Fitting a nanobody to a helical face of uracil-DNA glycosylase

This site on uracil-DNA glycosylase from Mycoplasmatota mixes leucines and phenylalanines with charged and amide side chains. A binder has to cover the greasy parts without cutting the polar groups off from water and leaving them unpaired. Here a nanobody was mutated in successive trials, each built on the running best. Every structure and every effect on binding below was a computer prediction, not a measurement.

Target sequence: MKDSWLNILQSEGKKEYFQKIISKLSQAEKEGEIYPEQTKMFRAFEFFQVNQTKVVFLGQDPYPSKGFADGLAFSSMNQKERPKSLQNIFLELKKDYPEVLLKSNSLDNWAKQGVLLLNTQLTVSSGKANSHKNFGWENFIIQVLKEVDKANENVVYVALGNKAYETYLKANIKINKMLRLSHPSPLSYNKSFKDGHLFLKINQRLKELNQQEIDFSTK

Starting nanobody: QVQLVESGGGLVQPGGSLRLSCAASGFLGIFTVRSWVRQAPGEGFEWVSSIFFSNHTRDGDSAKGRFTTSRDDAKNTLYLQMSNLQPEDTGVYYCATRNLFSDPGEYDSWGQGTQVTVSS

Folding the sequences together gives this model.
Amino acid sequence: MKDSWLNILQSEGKKEYFQKIISKLSQAEKEGEIYPEQTKMFRAFEFFQVNQTKVVFLGQDPYPSKGFADGLAFSSMNQKERPKSLQNIFLELKKDYPEVLLKSNSLDNWAKQGVLLLNTQLTVSSGKANSHKNFGWENFIIQVLKEVDKANENVVYVALGNKAYETYLKANIKINKMLRLSHPSPLSYNKSFKDGHLFLKINQRLKELNQQEIDFSTK
Amino acid sequence: QVQLVESGGGLVQPGGSLRLSCAASGFLGIFTVRSWVRQAPGEGFEWVSSIFFSNHTRDGDSAKGRFTTSRDDAKNTLYLQMSNLQPEDTGVYYCATRNLFSDPGEYDSWGQGTQVTVSS
């Protein structure tokens, strides 16, 4: 974890709501496996400092199946099976960039370029999607988003679905900094994520901000 | 309630290497910071290094470039790989734990220490 993110975690960790997260995590760990593994829980914060954030993607929670969650939203360490939302992301990515190389299900290459791949719940119980919804993670994530926006005025916020949009609003992120589409899950893909040209729009926005474009290939 | 037991100390010549181990018995909380702290004869405690729950490490000035801190979660063990040891590194080496959110330097548990002596 880079120092600027660690400072946020240490400050928030002294607050009562965060002590509740710790207590609930301890209880959940006694009841079964939690994903991602402990060393990857804050992996989204390992690639760059807060003020180096260029693009934010919000996911909901980690994949609940063993061997999938790698600490980055939408990303998976499973090389043999692609999660359905990631499959739809890659389908639309190939429409925007027909020559893109998608060599793995890991989005580490995006994160290395300043893409914050952040779940609003950083943990999940094995086999039980959304099981940590009420642990208090949202309060922490809202504060993280506020610090990102305070540290850099040129961030592109990707709002995939109503929950991500509402989370950005709670963090006081201005609507004109957002790119809003439906969620890539199979249930909402056809609403506006399909043919939404998200990846072209991200890079056009970055170009307008005099920022280097993101190479969305995976390695 | 966590018990910490250091091992791997001993007598070594200047320029030599040692690997210290700290075995923990009992449960370490999710946000536990594990540290190496040393005390030279007749001196106060000096922070050597810390490892965070994320495997991020921070090193004190005396450790930079010479010491590597690591852990093995399956064995519940903390390691300090020391290289290019000098007489000034002589002392008792302790492992200690604190919660990430407690004040720096406020350790909840300490081991009994292991002696490192660097002498020709």
């Amino acid at each position: 974890m880079k120092d600027s993110w660690l400072n946020i975690l240490q400050s928030e960790g002294k607050k009562e709501y965060f002590q509740k997260i710790i207590s609930k995590l301890s209880q959940a760990e006694k009841e079964g496996e939690i994903y991602p593994e402990q060393t990857k829980m804050f992996r989204a914060f390992e690639f760059f400092q807060v003020n180096q954030t260029k693009v934010v993607f919000l996911g909901q929670d980690p994949y609940p199946s063993k061997g999938f969650a790698d600490g980055l939203a939408f990303s998976s360490m499973n090389q043999k099976e692609r999660p359905k939302s990631l499959q739809n992301i890659f389908l639309e990515l190939k429409k925007d960039y027909p020559e893109v190389l998608l060599k793995s299900n890991s989005l580490d290459n995006w994160a290395k370029q300043g893409v914050l791949l952040l779940n609003t719940q950083l943990t999940v119980s094995s086999g039980k999607a959304n099981s940590h919804k009420n642990f208090g993670w949202e309060n922490f994530i809202i504060q993280v988003l506020k610090e990102v926006d305070k540290a850099n005025e040129n961030v592109v916020y990707v709002a995939l679905g109503n929950k991500a949009y509402e989370t950005y609003l709670k963090a006081n992120i201005k609507i004109n900094k957002m790119l809003r589409l439906s969620h890539p899950s199979p249930l909402s893909y056809n609403k506006s994520f399909k043919d939404g040209h998200l990846f072209l729009k991200i890079n056009q926005r970055l170009k307008e901000l005099n920022q280097q474009e993101i190479d969305f290939s995976t390695k | 309630q966590v018990q910490l037991v250091e091992s791997g100390g001993g007598l070594v010549q200047p320029g030599g290497s040692l690997r210290l181990s700290c075995a923990a018995s009992g449960f370490l909380g999710i946000f536990t910071v594990r540290s190496w702290v040393r005390q030279a004869p007749g001196e106060g405690f000096e922070w050597v290094s810390s490892i965070f729950f994320s495997n991020h490490t921070r090193d004190g000035d005396s450790a930079k470039g010479r010491f590597t801190t690591s852990r093995d979660d399956a064995k519940n063990t903390l390691y300090l790989q020391m290289s290019n040891l000098q007489p000034e590194d002589t002392g008792v080496y302790y492992c200690a734990t604190r919660n990430l959110f407690s004040d720096p330097g406020e350790y909840d548990s300490w081991g009994q220490g292991t002696q490192v002596t660097v002498s020709s």

Numbering is sequential along each chain, with no antibody scheme. In the starting model, I30 of the binder's CDR1 lay against target L25 and Q38, and F31 against target F18, I22 and F42. In CDR2, F52 touched target L6, F53 covered target L9 and F42, and R58 formed a salt bridge with target D3. In CDR3, L100 rested on target L6, L9 and Q10, while F101 sat among target L9, Q10, G13, F18 and I22.

In trial 1, the I30R/F53L/T57V variant was predicted to perform on par with the starting design. Binder R30 reached further than the isoleucine, making a salt bridge with target E29 and hydrogen bonds to the target backbone at I34 and P36. Binder L53 kept target F42 but lost L9, and position 57 stayed out of contact. Gains and losses may have cancelled, and the starting design remained the running best.

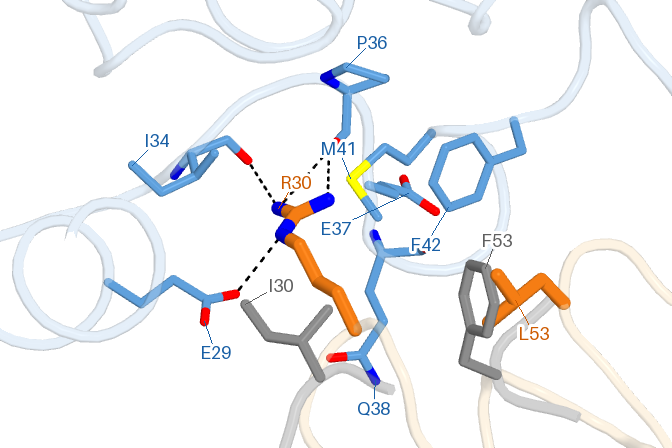
I30R and F53L near target E29, I34, P36 and F42, with old side chains gray, new ones orange and target residues blue. In every panel, a dashed line is a polar contact in that particular model; a bond that most other predictions lack is treated as absent in the text.

The prediction on F31Y, in trial 2, was a possible affinity loss. The phenylalanine had nestled against target F18, I22 and F42, whereas the tyrosine variant could not be placed reliably on the target. The only addition was a hydroxyl, so a likely cause was the cost of burying that group among hydrocarbon side chains.

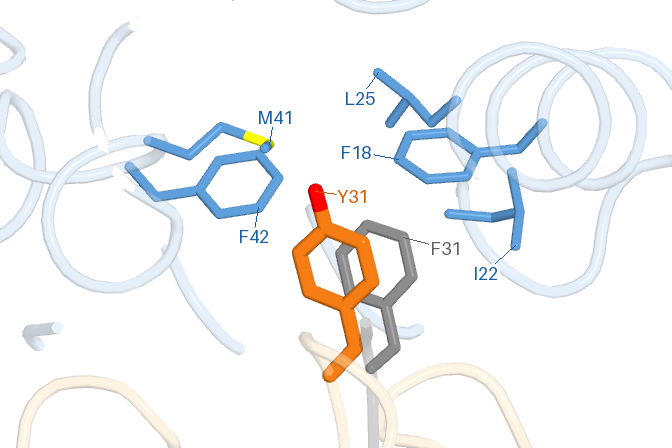
F31Y beside target F18, I22 and F42.

Versus the running best, G29Y in trial 3 was predicted to bind about equally well. The CDR1 glycine had only grazed target Q38, and the tyrosine hydrogen-bonded to it through the backbone, which needs no ring. Binder F31 picked up target L25 while binder F53 let go of target L9. The glycine stayed.

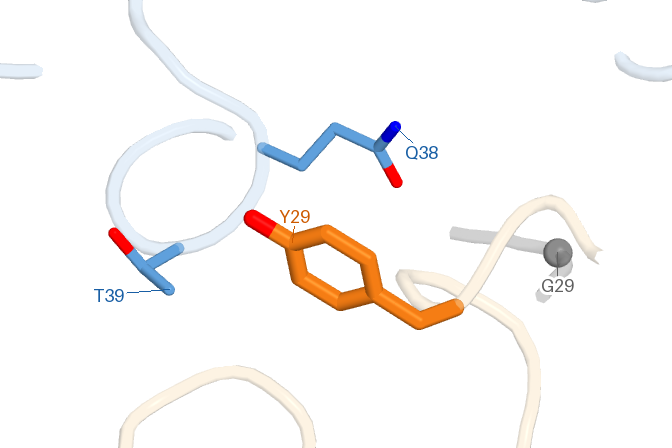
G29Y near target Q38 and T39, with the old binder laid onto the new pose.

In trial 4, F27N kept predicted binding steady. This CDR1 phenylalanine had just brushed target E29, and the asparagine made no lasting contact, though binder H56 gained a hydrogen bond to the backbone of target M1. The ring apparently contributed little here, and the mutation was not kept.

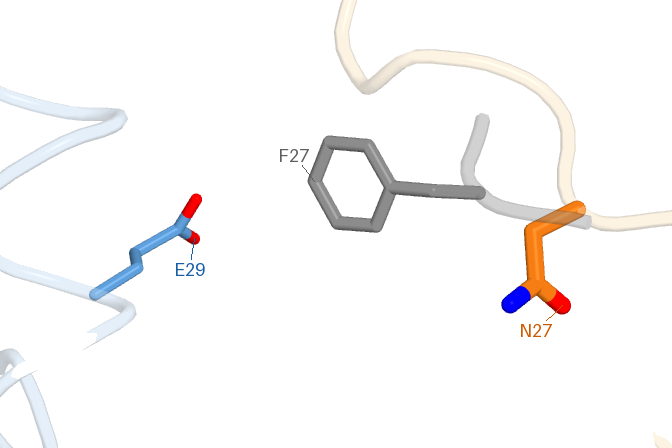
F27N near target E29.

Trial 5 brought I30T/F53L/H56Y. The set helped predicted binding and became the running best. Where isoleucine had leaned on target L25, binder T30 hydrogen-bonded to target E29 and lay against Q38 and M41. Binder L53 held target L9 and F42 and added M1. Binder Y56 turned the histidine's glancing contacts into hydrogen bonds with target D3 and the M1 backbone. Better polar pairing was a plausible reason, but no single mutation could take the credit.

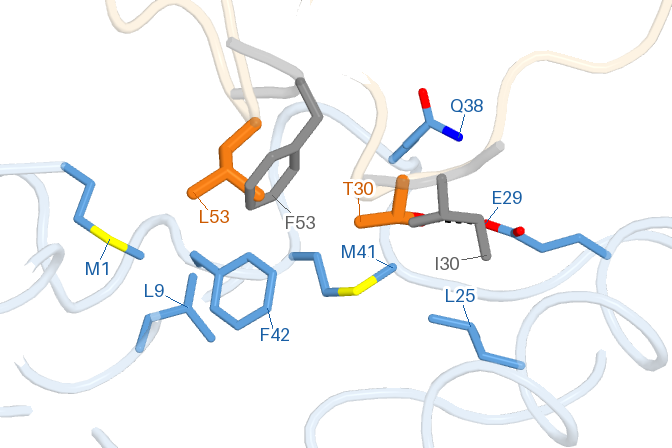
F53L and I30T among target M1, L9, E29, Q38 and F42.

Taken as a whole, the G29N/L53W/S54N variant of trial 6 might well bind less tightly than the running best, according to the prediction. Binder N29 found a hydrogen bond to target S26, and W53 traded target L9 for Q38. Binder N54 lost the serine's hydrogen bonds to target E46 and the T39 backbone. The salt bridge from binder R58 to target D3 went too, suggesting that the bulkier residues had unsettled CDR2.

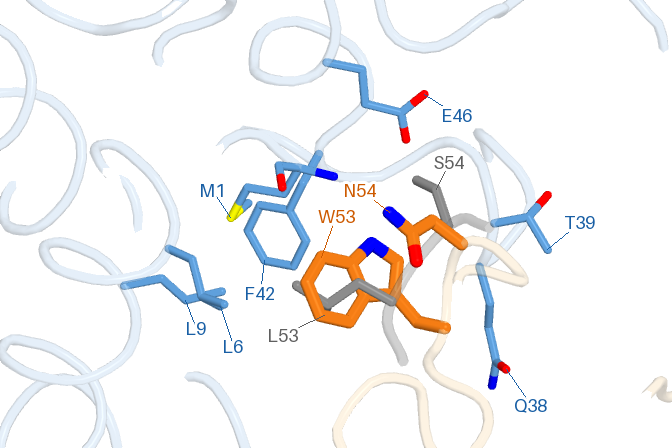
L53W and S54N near target M1, T39, F42 and E46.

Against the target, the T30L variant of trial 7 was predicted to perform worse than the running best. Leucine reached target L25 but gave up the threonine's hydrogen bond to target E29 and its contacts with Q38 and M41. With an acid and an amide next door, this spot seemed to suit a small hydroxyl side chain better than a larger greasy one.

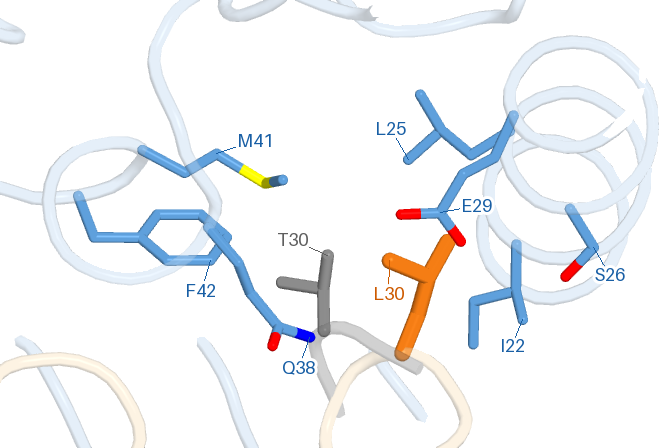
T30L beside target L25, E29, Q38 and M41.

The computed call on T30R, in trial 8, was a possible loss of affinity. Arginine again formed a salt bridge with target E29 and hydrogen bonds to the target backbone, but binder F27, L53 and R71 lost contacts with target K30, L9 and Q38, respectively. Those losses, or the cost of pinning down a long, flexible, well-hydrated side chain, may have outweighed the new bonds.

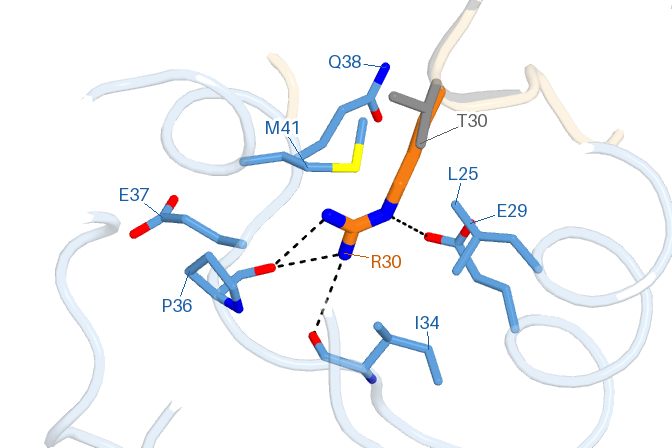
T30R near target E29, I34, P36 and Q38.

Versus the running best, R58P/F101Y in trial 9 was predicted to bind far worse, and no trustworthy arrangement of the complex emerged. Proline removed the charge that had paired with target D3 and restricted the backbone. Tyrosine added a hydroxyl to the ring that had sat against target L9, F18 and I22. Either could have done the damage.

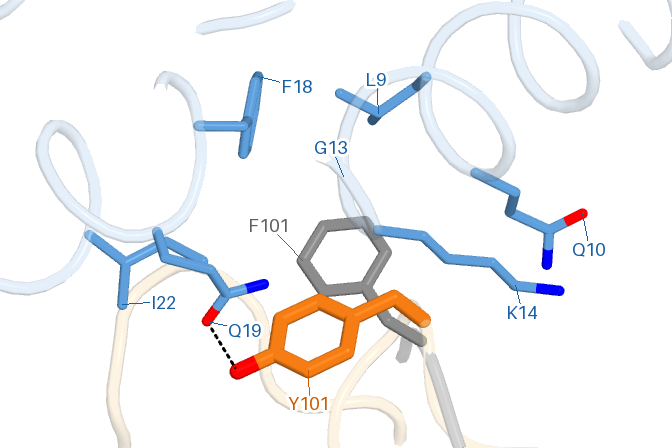
F101Y among target L9, Q10, G13, F18 and I22.

In trial 10, Y56W left modelled binding about where it was. The tyrosine's hydrogen bonds to target D3 and the M1 backbone gave way to a broader ring lying across target M1, K2 and D3. Surface contact seemed to compensate for polar bonding at the target's N-terminus, and the tyrosine was retained.

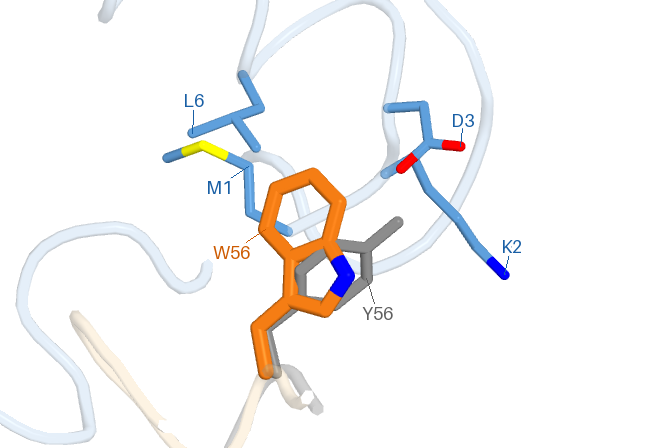
Y56W beside target M1, K2 and D3.

Trial 11 turned to R98S. It helped predicted binding and was carried forward. Neither residue at this CDR3 position made a stable contact with the target. Elsewhere, the backbone of binder L100 gained a hydrogen bond to target Q10, while binder L53 lost target L9 and binder R71 lost target Q38. The contacts did not clearly explain the gain, though the loop may have settled differently.

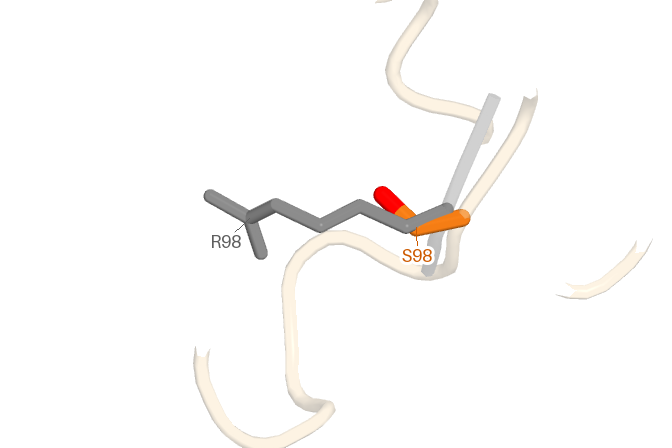
R98S, with no target residue close enough to be drawn.

Taken together, T57I/D103E in trial 12 gave a variant that, as modelled, might well bind more tightly than the running best. Binder position 57 still had no stable contact, but E103 in CDR3 made a salt bridge with target K14 that the aspartate had not. Glutamate's extra methylene plausibly supplied the reach, although an indirect contribution from I57 could not be excluded. Both mutations were kept.

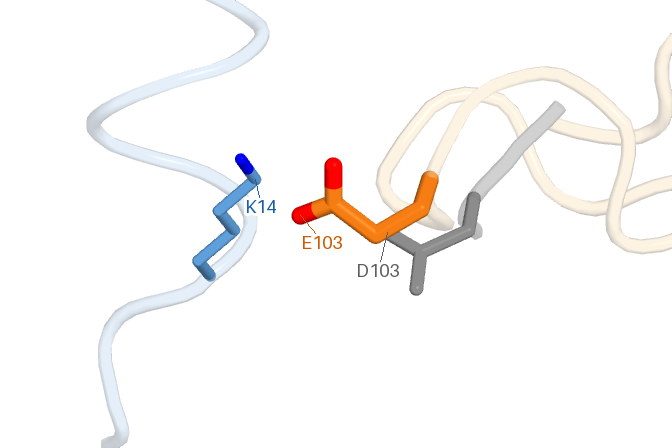
D103E beside target K14.

Against the target, the F27S/Y56W/R58Y variant of trial 13 was predicted to perform far worse than the running best. Binder S27 lost only a faint touch on target E29. Binder Y56, by now hydrogen-bonded to target E46, became a tryptophan resting on target L6 instead. Binder Y58 still hydrogen-bonded to target D3, but lacked the arginine's salt bridge and its bond to the M1 backbone. Since F27N and Y56W had been tolerated earlier, the lost charge was the main suspect, though those trials used different backgrounds.

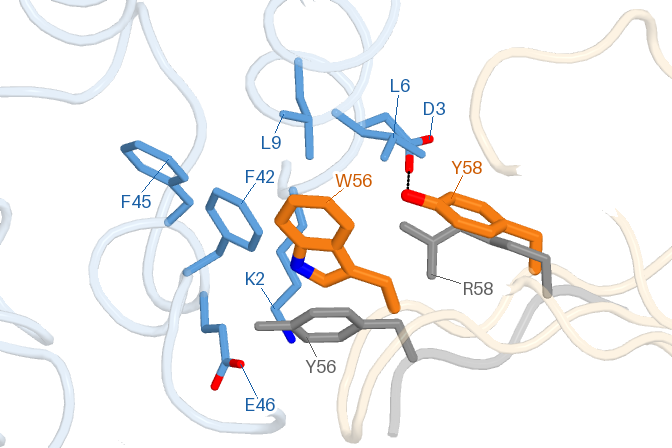
Y56W and R58Y near target D3, L6 and E46.

For S54F, in trial 14, the prediction was a possible drop in affinity. The serine had hydrogen-bonded to target Q38 and touched T39, whereas phenylalanine settled against target M1, L6, L9 and F42. Binder F52 and L53 then lost their holds on target L6 and F42. The new ring appeared to displace its neighbors from surface they already covered, while sacrificing a hydrogen bond.

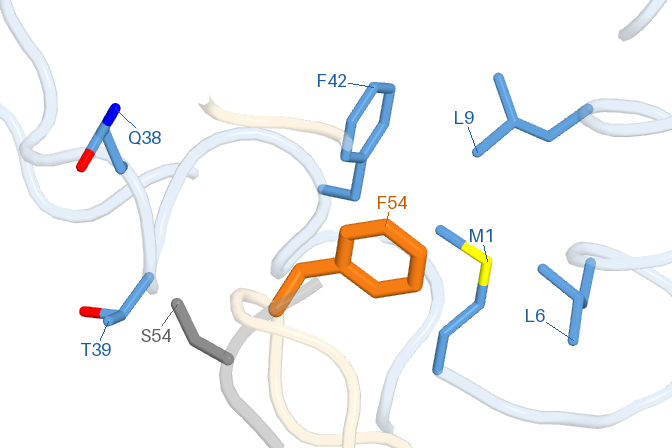
S54F near target M1, L6, L9 and F42, with the old binder laid onto the new pose.

Versus the running best, F101A in trial 15 was expected to bind far worse. The ring had spanned target L9, Q10, G13, F18 and I22, while alanine merely skimmed target G13 and Q19. A glycine in a helix leaves a hollow that a flat ring can fill, and a methyl group was probably much too small to do so.

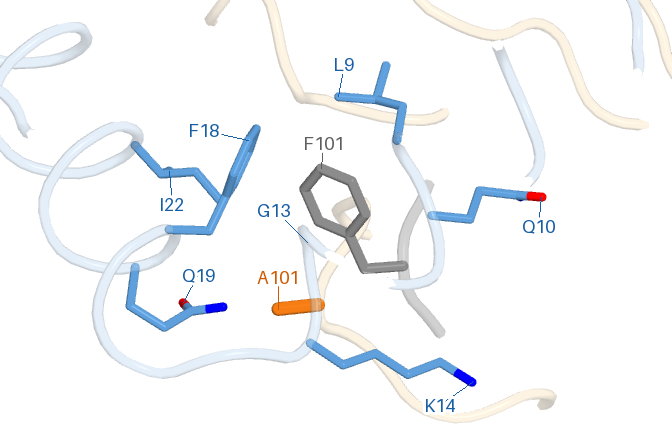
F101A among target L9, G13, F18, Q19 and I22.

In trial 16, L100H/F101L sharply lowered predicted binding. Binder L100 had lain against target L9 and Q10, with a backbone hydrogen bond to the latter, but histidine only brushed target Q19 and I22. Binder L101 kept just target L9 from the ring's former surroundings, and the salt bridge from binder R58 to target D3 disappeared. CDR3 seemed to have lost its seat, through either mutation or both.

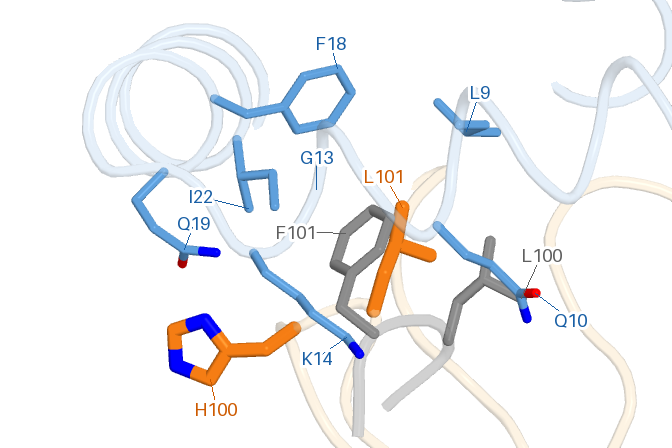
F101L and L100H near target L9, Q10, Q19 and I22.

Trial 17 was F31W. It helped predicted binding and became the running best. Tryptophan kept target F18, I22 and F42 but no longer touched L25, and binder T30 and S54 also shed some packing, so the contacts alone did not explain the gain. The larger ring may have filled the hydrophobic patch more snugly. That would fit with the hydroxyl, more than size, having been the trouble with F31Y.

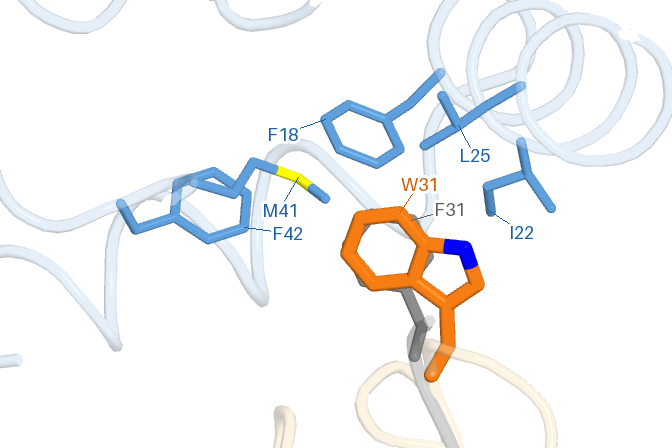
F31W beside target F18, I22, L25 and F42.

Taken alone, F52L in trial 18 might well bind less tightly than the running best, by the computed comparison. Both side chains rested on target L6. Binder R58 also came against L6 and lost its hydrogen bond to the backbone of target M1, while binder L100 gained target L9. The aromatic ring may have covered L6 better or helped to position the arginine, and it was retained.

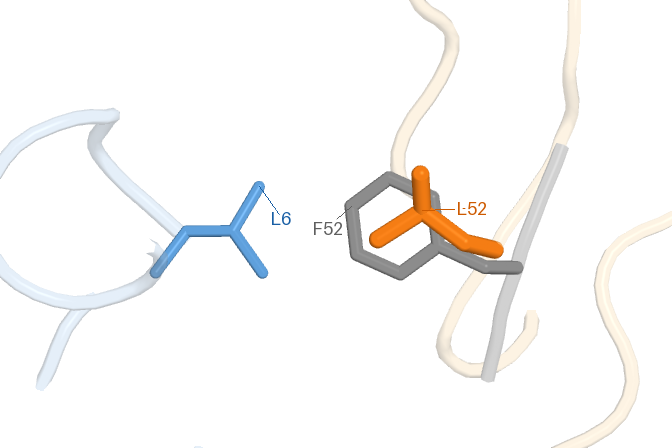
F52L beside target L6.

The best design overall was the one from trial 17, carrying I30T/F31W/F53L/H56Y/T57I/R98S/D103E. It was predicted to bind far better than the start, with a confidently modelled interface.

Final nanobody: QVQLVESGGGLVQPGGSLRLSCAASGFLGTWTVRSWVRQAPGEGFEWVSSIFLSNYIRDGDSAKGRFTTSRDDAKNTLYLQMSNLQPEDTGVYYCATSNLFSEPGEYDSWGQGTQVTVSS

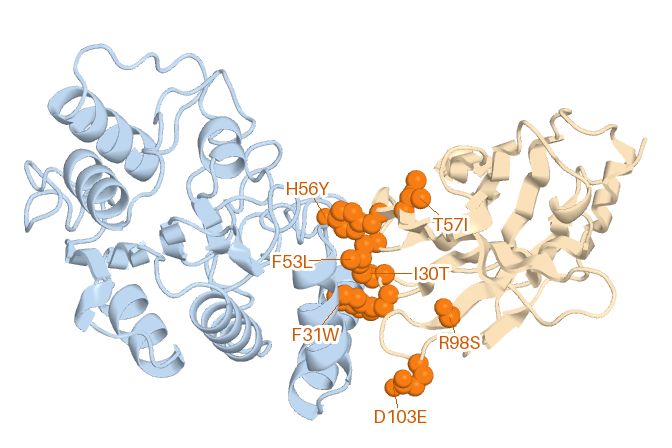
The whole final complex, with the target pale blue, the binder pale orange and side chains that differ from the start shown as orange spheres.

For this target, the predictions favored an aromatic core, with binder W31 against target F18, I22 and F42, and binder F101 over target G13 and its neighbors. Beside these, they favored binder F52 on target L6, with L53 on target F42 and L100 along target Q10. Around that core they preferred small hydroxyl residues at binder positions 30 and 54, in the region of target E29 and Q38, and accepted tyrosine or tryptophan at 56 when it was changed alone. The best design also paired opposite charges, binder R58 with target D3 and binder E103 with target K14, though neither position was tested alone. Serine was preferred to arginine at binder position 98, despite making no direct contact.

The predictions argued against putting tyrosine at binder position 31, removing the ring at 52 or 101, and placing bulky residues at 30 or 54. Both variants that gave up R58 also fared badly. Extra contacts were no guarantee of better predicted binding, particularly when neighboring residues lost theirs in exchange.